# A minibinder against ribosomal protein uL13

The target was large ribosomal subunit protein uL13 from Thermoprotei.

Target sequence: MKRVVVIDATNQIVGRMASHIAKMLLEGWEVNVINAEKAVLSGEPTRVVKGYQILLNVKTHTNPYRNKIKRPRTPIAIIKDAVKGMLPKHNTRGREALKRLKVYIGEPEYVPKENLMRFPDADALRLSGKYITVGEVARRMGWKGGEA

Starting binder sequence: HGMSPEDREADRKIGIVIARMLIGYSRRMLAFYRRMRRKHPGDRFLERNVRLYERILRKLYRLLRRLLNQ

This is the structural model for those sequences.
């Protein structure tokens, strides 16, 4: 039997969730993350985003000089990069593990939910401070919603 | 509510990831606006954006250095 799991990222703290996902990937699991935009950031990630809020409000609609430089700013990219940062970087094991990760916006109809789980120690209910969703971070970096 | 040492380390790693993403994007934007400024001397929009992304990068590198030294 194939080891497949679906992780509902809703209100999951990204750093803690990514650590768990990396561990599962290294154990051979195929991991599907749904609702990636609803994961949350707190602590140092929130400080980084808030400290550069004014810089993230760069007006692109008034820019007469169009460019093809893409922001790496979707919730999918943020979650994938977070998990990648938790994996071994200098061997094929980490690269092969990352290939078993699939990340989705919302809940795609074709992703089964029979093995749906969450990580209790990543639940945002543990937070007493402020937090921000991955979707909001991505939107501030230019994500238009829904796009991969 | 207090964070465990493991939670703080995971948060630091995510902060580093986000900072590096912003730096990478900002470096590419700065290079773009510098190229366009060379093509359009005296354009106030281009000069403003070059200065903006230079300021962004100084702040982001300072933050990244702080996160890496924790």
């Amino acid at each position: 039997m194939k080891r497949v799991v679906v992780i509902d990222a809703t209100n999951q703290i990204v750093g803690r969730m990514a650590s768990h996902i990396a561990k599962m990937l290294l154990e051979g699991w195929e991991v599907n993350v749904i609702n990636a935009e609803k994961a949350v950031l707190s602590g140092e990630p929130t400080r980084v985003v808030k400290g550069y809020q004014i810089l993230l409000n760069v007006k692109t609609h008034t820019n007469p000089y169009r460019n093809k430089i893409k922001r790496p700013r979707t919730p999918i990219a943020i979650i994938k990069d977070a998990v990648k940062g938790m994996l071994p970087k200098h061997n094929t094991r980490g690269r092969e593990a990352l290939k078993r990760l699939k990340v989705y916006i919302g809940e795609p109809e074709y992703v089964p939910k029979e093995n749906l789980m969450r990580f209790p120690d990543a639940d945002a209910l543990r937070l007493s401070g402020k937090y921000i969703t991955v979707g909001e971070v991505a939107r501030r970096m230019g994500w238009k919603g829904g796009e991969a | 509510h207090g964070m465990s040492p493991e939670d703080r380390e995971a948060d630091r790693k995510i902060g580093i990831v986000i900072a590096r993403m912003l730096i990478g994007y900002s470096r590419r934007m700065l290079a773009f606006y510098r190229r366009m400024r060379r093509k359009h001397p005296g354009d106030r929009f281009l000069e403003r954006n070059v200065r903006l992304y230079e300021r962004i990068l100084r702040k982001l590198y300072r933050l990244l250095r702080r996160l890496l030294n924790q």

All structures and binding effects described here were predicted by computation, not measured in a laboratory.

## The helix around target Val48 and Leu55

Round 1 introduced Y53D in the binder's second helix, where Tyr53 grazed target Val58. Predicted binding was judged worse than for the starting design, the initial reference. No reliable pose emerged; the ring may have supported the binder's own fold.

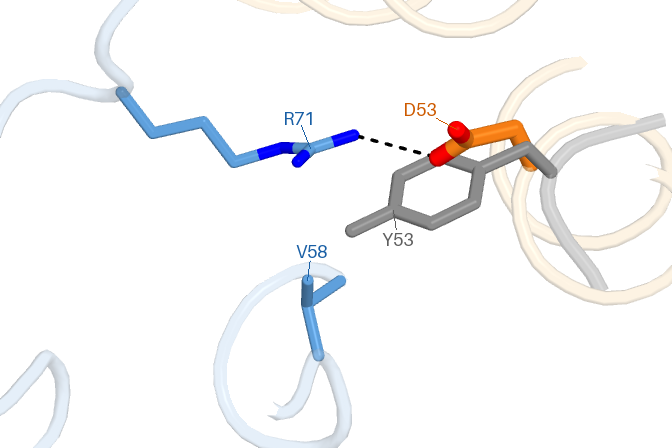
Y53D beside target Val58 and Arg71, with the old side chain gray, the new one orange and target residues blue. In every panel, a dashed line is a polar contact in that particular model; the text counts only contacts that most of the models share.

In round 2, G15F replaced a glycine in the binder's first helix that just reached target Val48. The mutation seemed to disfavor complex formation in the model. The binder's placement was uncertain, perhaps because a ring needed more room than this spot offered.

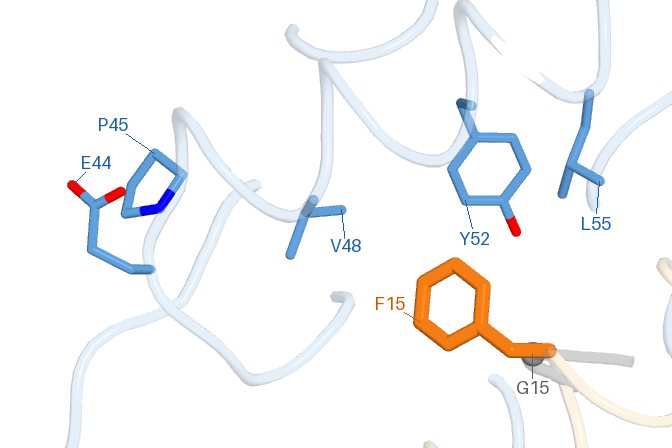
G15F with target Glu44, Pro45 and Val48.

Round 3 tested I18G at binder Ile18, which lightly touched target Leu41 and Val48. The predicted outcome was a loss of affinity, with no dependable pose. Glycine probably cost both hydrophobic surface and stability in the first helix.

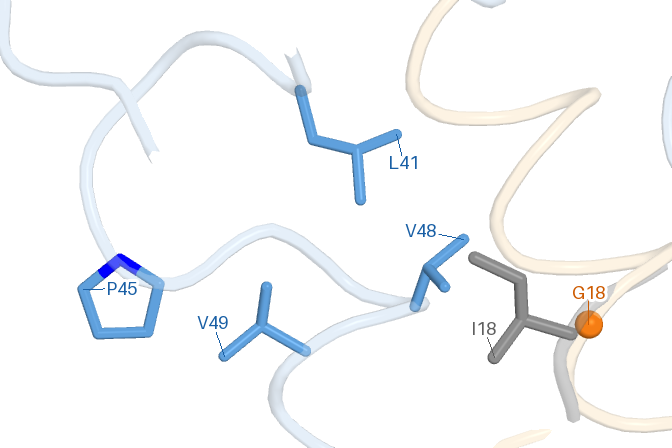
I18G with target Leu41, Pro45, Val48 and Val49.

Round 4 made I56F in the second helix, where binder Ile56 rested against target Leu55. Following this mutation, computed binding was reduced and the pose was unresolved. The rigid ring may have fitted less well than isoleucine. The starting design remained the reference.

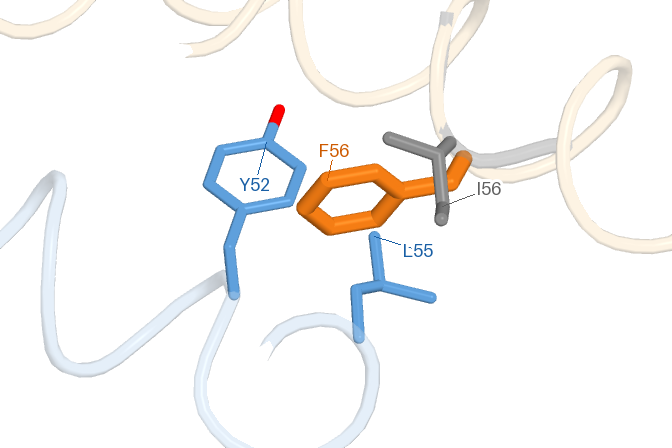
I56F laid onto the reference pose, near target Tyr52 and Leu55.

## Between the target's Ile69 loop and Met141

Round 5 brought Y25H to the first helix. Binder Tyr25 lay along target Ile69, Lys70, Arg71 and Pro72, hydrogen bonding to Arg71. When histidine was introduced, predicted binding improved greatly, and the variant became the reference.

The pose shifted, with His25 leaning on target Met141 and hydrogen bonding to its backbone. Binder Asp11 gained contacts with target Gly43 and Glu44, while binder Met21, Arg28 and Phe32 let go of target Pro72, Ile69 and Asn67, respectively. The smaller polar ring probably let the helix settle into a better position.

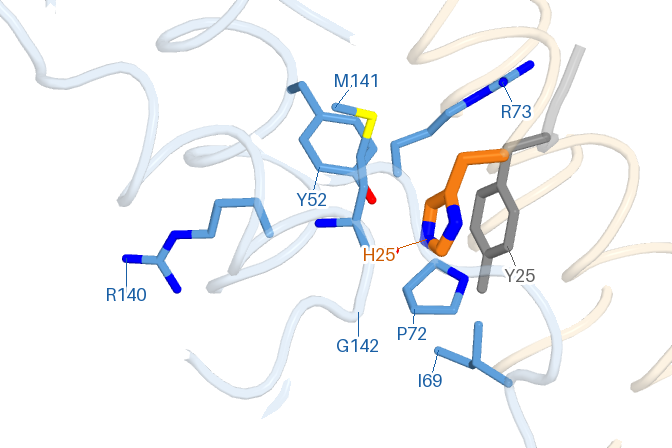
Y25H with target Ile69, Pro72 and Met141.

## Around target Glu44, Tyr52 and Tyr65

Round 6 combined D11S+L46F. Binder Asp11 touched target Gly43 and hydrogen bonded to the Glu44 backbone, while binder Leu46 met target Tyr65. The modelled interaction lost much of its strength against the reference and had no trustworthy pose. A broken hydrogen bond or crowding at the tyrosine could have been responsible.

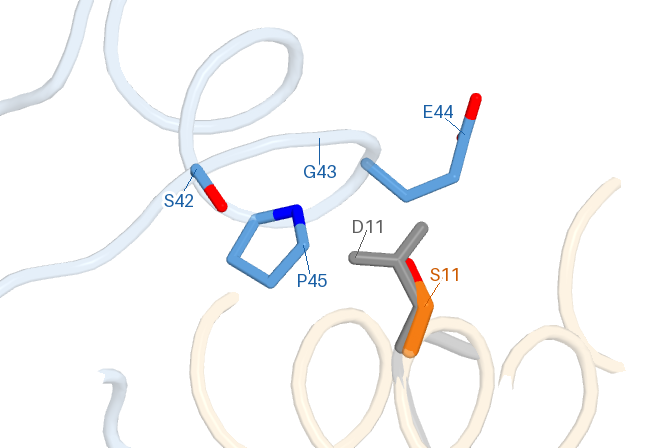
D11S laid onto the reference pose, near target Gly43 and Glu44.

Round 7 placed L63E in the second helix, where binder Leu63 brushed target Val48. Its computed binding was judged far worse. The complex could not be placed reliably, and so slight a contact did not explain so large a loss.

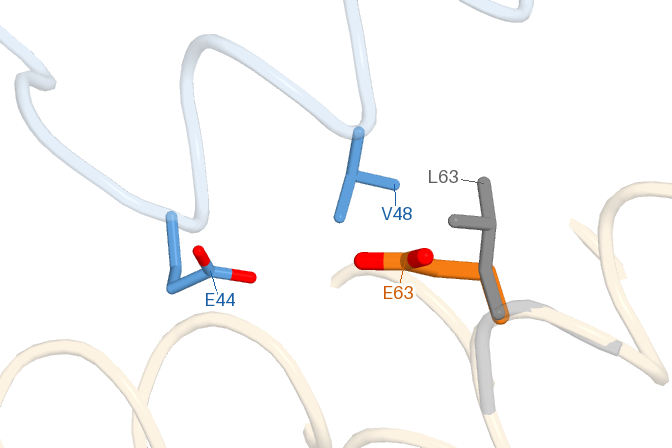
L63E laid onto the reference pose, near target Glu44 and Val48.

In round 8, L22F enlarged binder Leu22, which sat against target Tyr52 and Met141. Relative to the reference, it seemed to strongly disfavor the modelled complex. No clear pose resulted, but phenylalanine plausibly overfilled the space between those side chains.

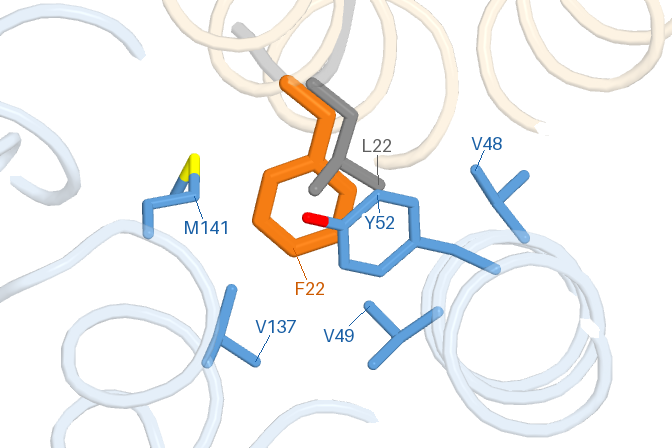
L22F laid onto the reference pose, near target Tyr52, Val137 and Met141.

Round 9 paired D7E+M36Y at opposite ends of the first helix. Binder Asp7 formed a salt bridge with target Arg16, and binder Met36 touched target Tyr65. The prediction was a large loss of affinity, with the geometry undetermined. Either the longer acid or the bulkier ring might have fitted poorly.

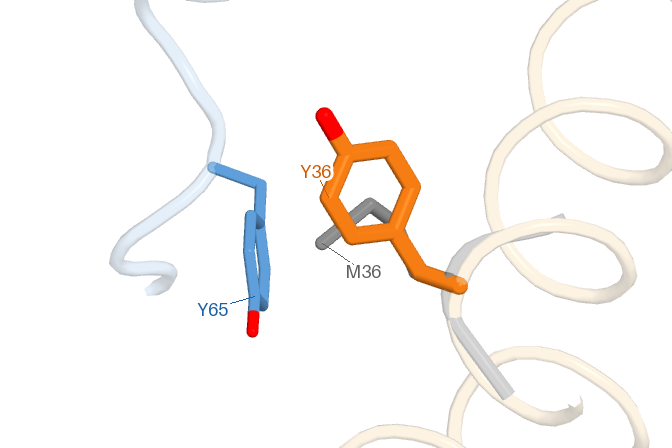
M36Y laid onto the reference pose, beside target Tyr65.

## The surface around target Ile78 and Met86

Round 10 made M21L, at a binder methionine contacting target Ala77, Ile78, Asp81 and Met141. Following the mutation, predicted binding was sharply reduced, leaving no credible pose. Branched leucine probably could not follow the path of the slender, flexible methionine. The reference still carried only Y25H.

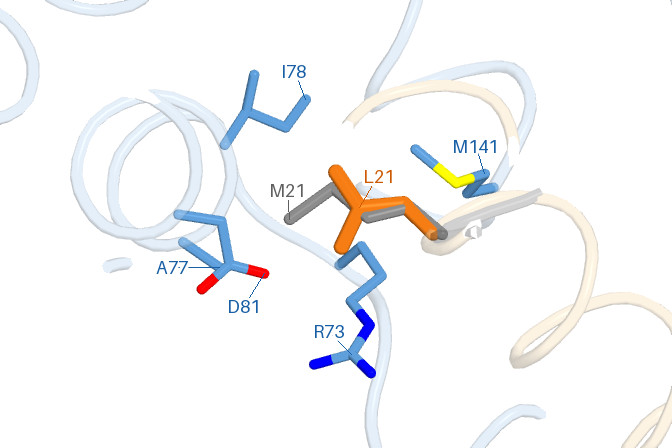
M21L laid onto the reference pose, among target Ala77, Ile78, Asp81 and Met141.

In round 11, I14V shortened binder Ile14, which touched target Val14, Gly15, Pro45, Ala82 and Met86. With valine introduced, computed binding improved, and the mutation was carried forward.

The valine kept only target Val14 and Pro45. However, binder Asp7 now packed against target Arg16, binder Ala10 met target Met86, and binder Lys13 hydrogen bonded to the backbone of target Gly85. Removing one carbon apparently let the neighboring helical turns sit closer.

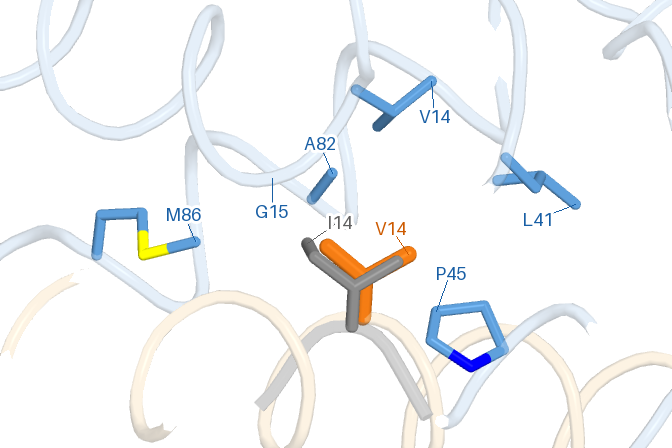
I14V with target Val14, Pro45, Ala82 and Met86.

## The edge beside target Arg47 and Gly51

Round 12 combined K59F+L63E in the second helix. Binder Lys59 lay over target Gly51 and Leu55, and binder Leu63 skimmed target Val48. The predicted interaction gained strength over the reference, and both mutations were kept.

Phe59 covered the same residues as the lysine, and a flat ring plausibly suited the surface left open by glycine. Glu63 formed a salt bridge with target Arg47, which binder Arg66 also came to touch, while binder Leu52 left target Leu55. L63E had fared badly in round 7, so its effect may have depended on Phe59, the intervening I14V, or both. Neither new mutation could be credited alone.

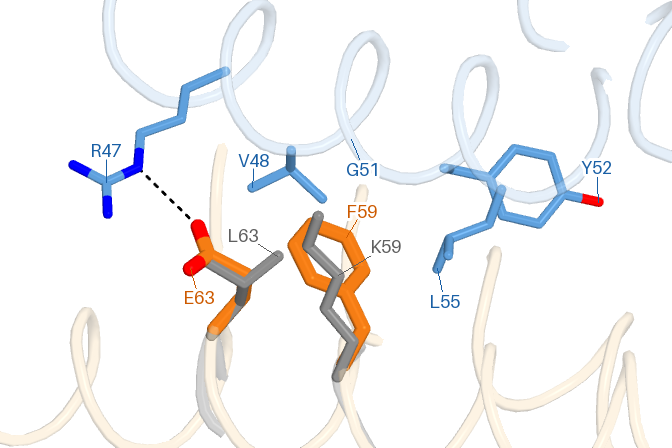
K59F+L63E with target Arg47, Gly51 and Leu55.

## Contacts with target Met141, Pro45 and Leu55

Round 13 applied H25Y to binder His25, which rested on target Met141. Predicted binding was judged worse than the reference's. The tyrosine returned to target Ile69 and Arg71, hydrogen bonding to the latter. Binder Arg28 and Phe32 also reached target Ile69, and binder Ile18 met target Val48. As in round 5, engaging this loop appeared less valuable than the seating that histidine allowed.

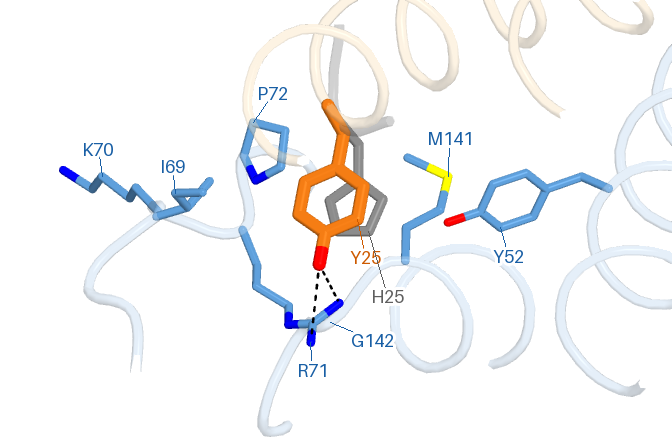
H25Y with target Ile69, Arg71 and Met141.

In round 14, V14L lengthened the binder valine that contacted target Val14 and Pro45. The mutation seemed to disfavor complex formation in the model. Leucine added target Gly15, Leu41 and Ala82, and binder Leu22 reached target Val49, but binder Met21 lost target Ala77. Like isoleucine, leucine touched more and ranked below valine, suggesting that bulk here disturbed packing elsewhere.

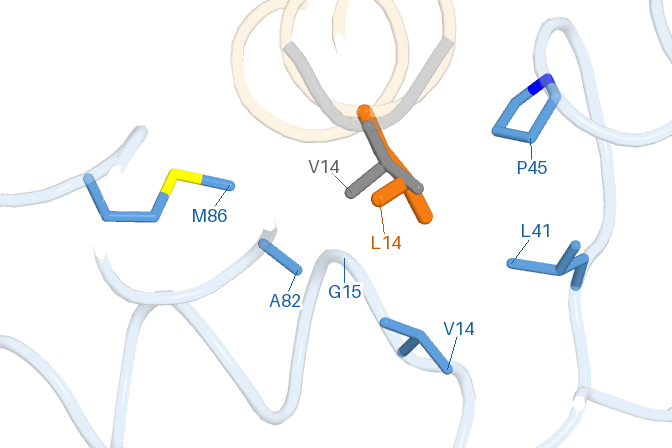
V14L with target Val14, Gly15, Leu41, Pro45 and Ala82.

Round 15 tested F59L+L67K. Binder Phe59 covered target Gly51 and Leu55, and binder Leu67 leaned on target Glu44. The predicted outcome was a large loss of affinity, without a convincing pose. Losing the ring, the hydrophobic leucine or both may have outweighed any attraction between lysine and glutamate.

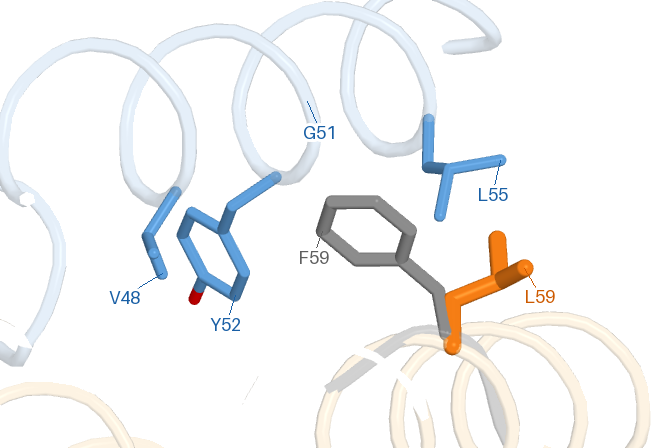
F59L laid onto the reference pose, near target Gly51 and Leu55.

Round 16 joined G15F+F32S. Binder Gly15 made glancing contact with target Glu44, Pro45 and Val48, while binder Phe32 lay against target Tyr65 and Asn67. Following these mutations, computed binding was greatly reduced.

Phe15 met target Leu41 and Thr46, and Ser32 scarcely reached target Asn67. Binder Asp11 gained a hydrogen bond to target Ser42, but binder Lys13, Val14 and Met21 lost target Met86, Pro45 and Met141, respectively. The new ring may have displaced the helix while serine gave up aromatic packing, though their shares could not be separated.

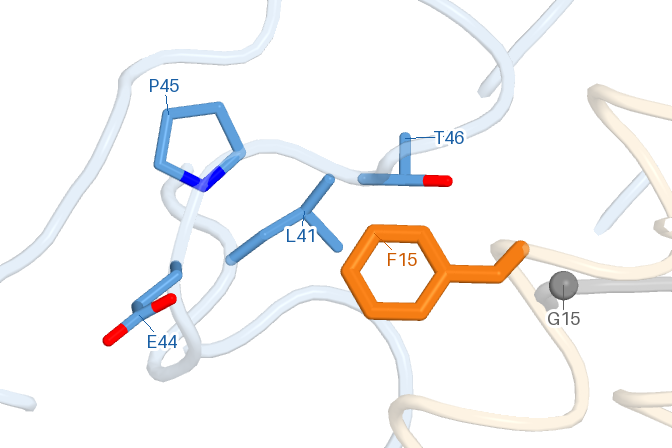
G15F with target Leu41, Glu44, Pro45 and Thr46.

## The whole interface

The best design was the round 12 variant, carrying I14V+Y25H+K59F+L63E. Its predicted binding was far better than the starting design's, and its interface was modelled with confidence.

Final binder sequence: HGMSPEDREADRKVGIVIARMLIGHSRRMLAFYRRMRRKHPGDRFLERNVRLYERILRFLYRELRRLLNQ

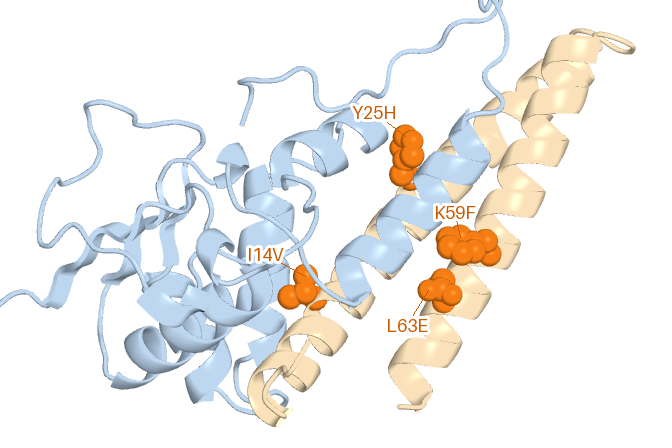
The final complex, with the target pale blue, the binder pale orange and side chains that differ from the start as orange spheres.

The predictions favored closely fitted side chains along the binder's first helix: valine at 14 against target Val14 and Pro45, glycine at 15, isoleucine at 18 against target Leu41, and methionine, leucine and histidine at 21, 22 and 25 around target Met141. On the second helix they favored isoleucine at 56 and, as a pair, phenylalanine at 59 over target Gly51 and Leu55 with glutamate at 63 opposite target Arg47.

The best model also retained binder Asp7 against target Arg16, binder Asp11 against target Gly43, and a binder cluster of Phe32, His40, Asp43, Phe45 and Leu46 around target Tyr65, although none of these was tested singly.

The predictions disfavored extra bulk at binder positions 14, 15, 22, 25 and 56, glycine at 18, leucine at 21, aspartate at 53, and glutamate at 63 without its accompanying mutations. On this target, the seating of the whole helix seemed to matter more than how much any one side chain touched.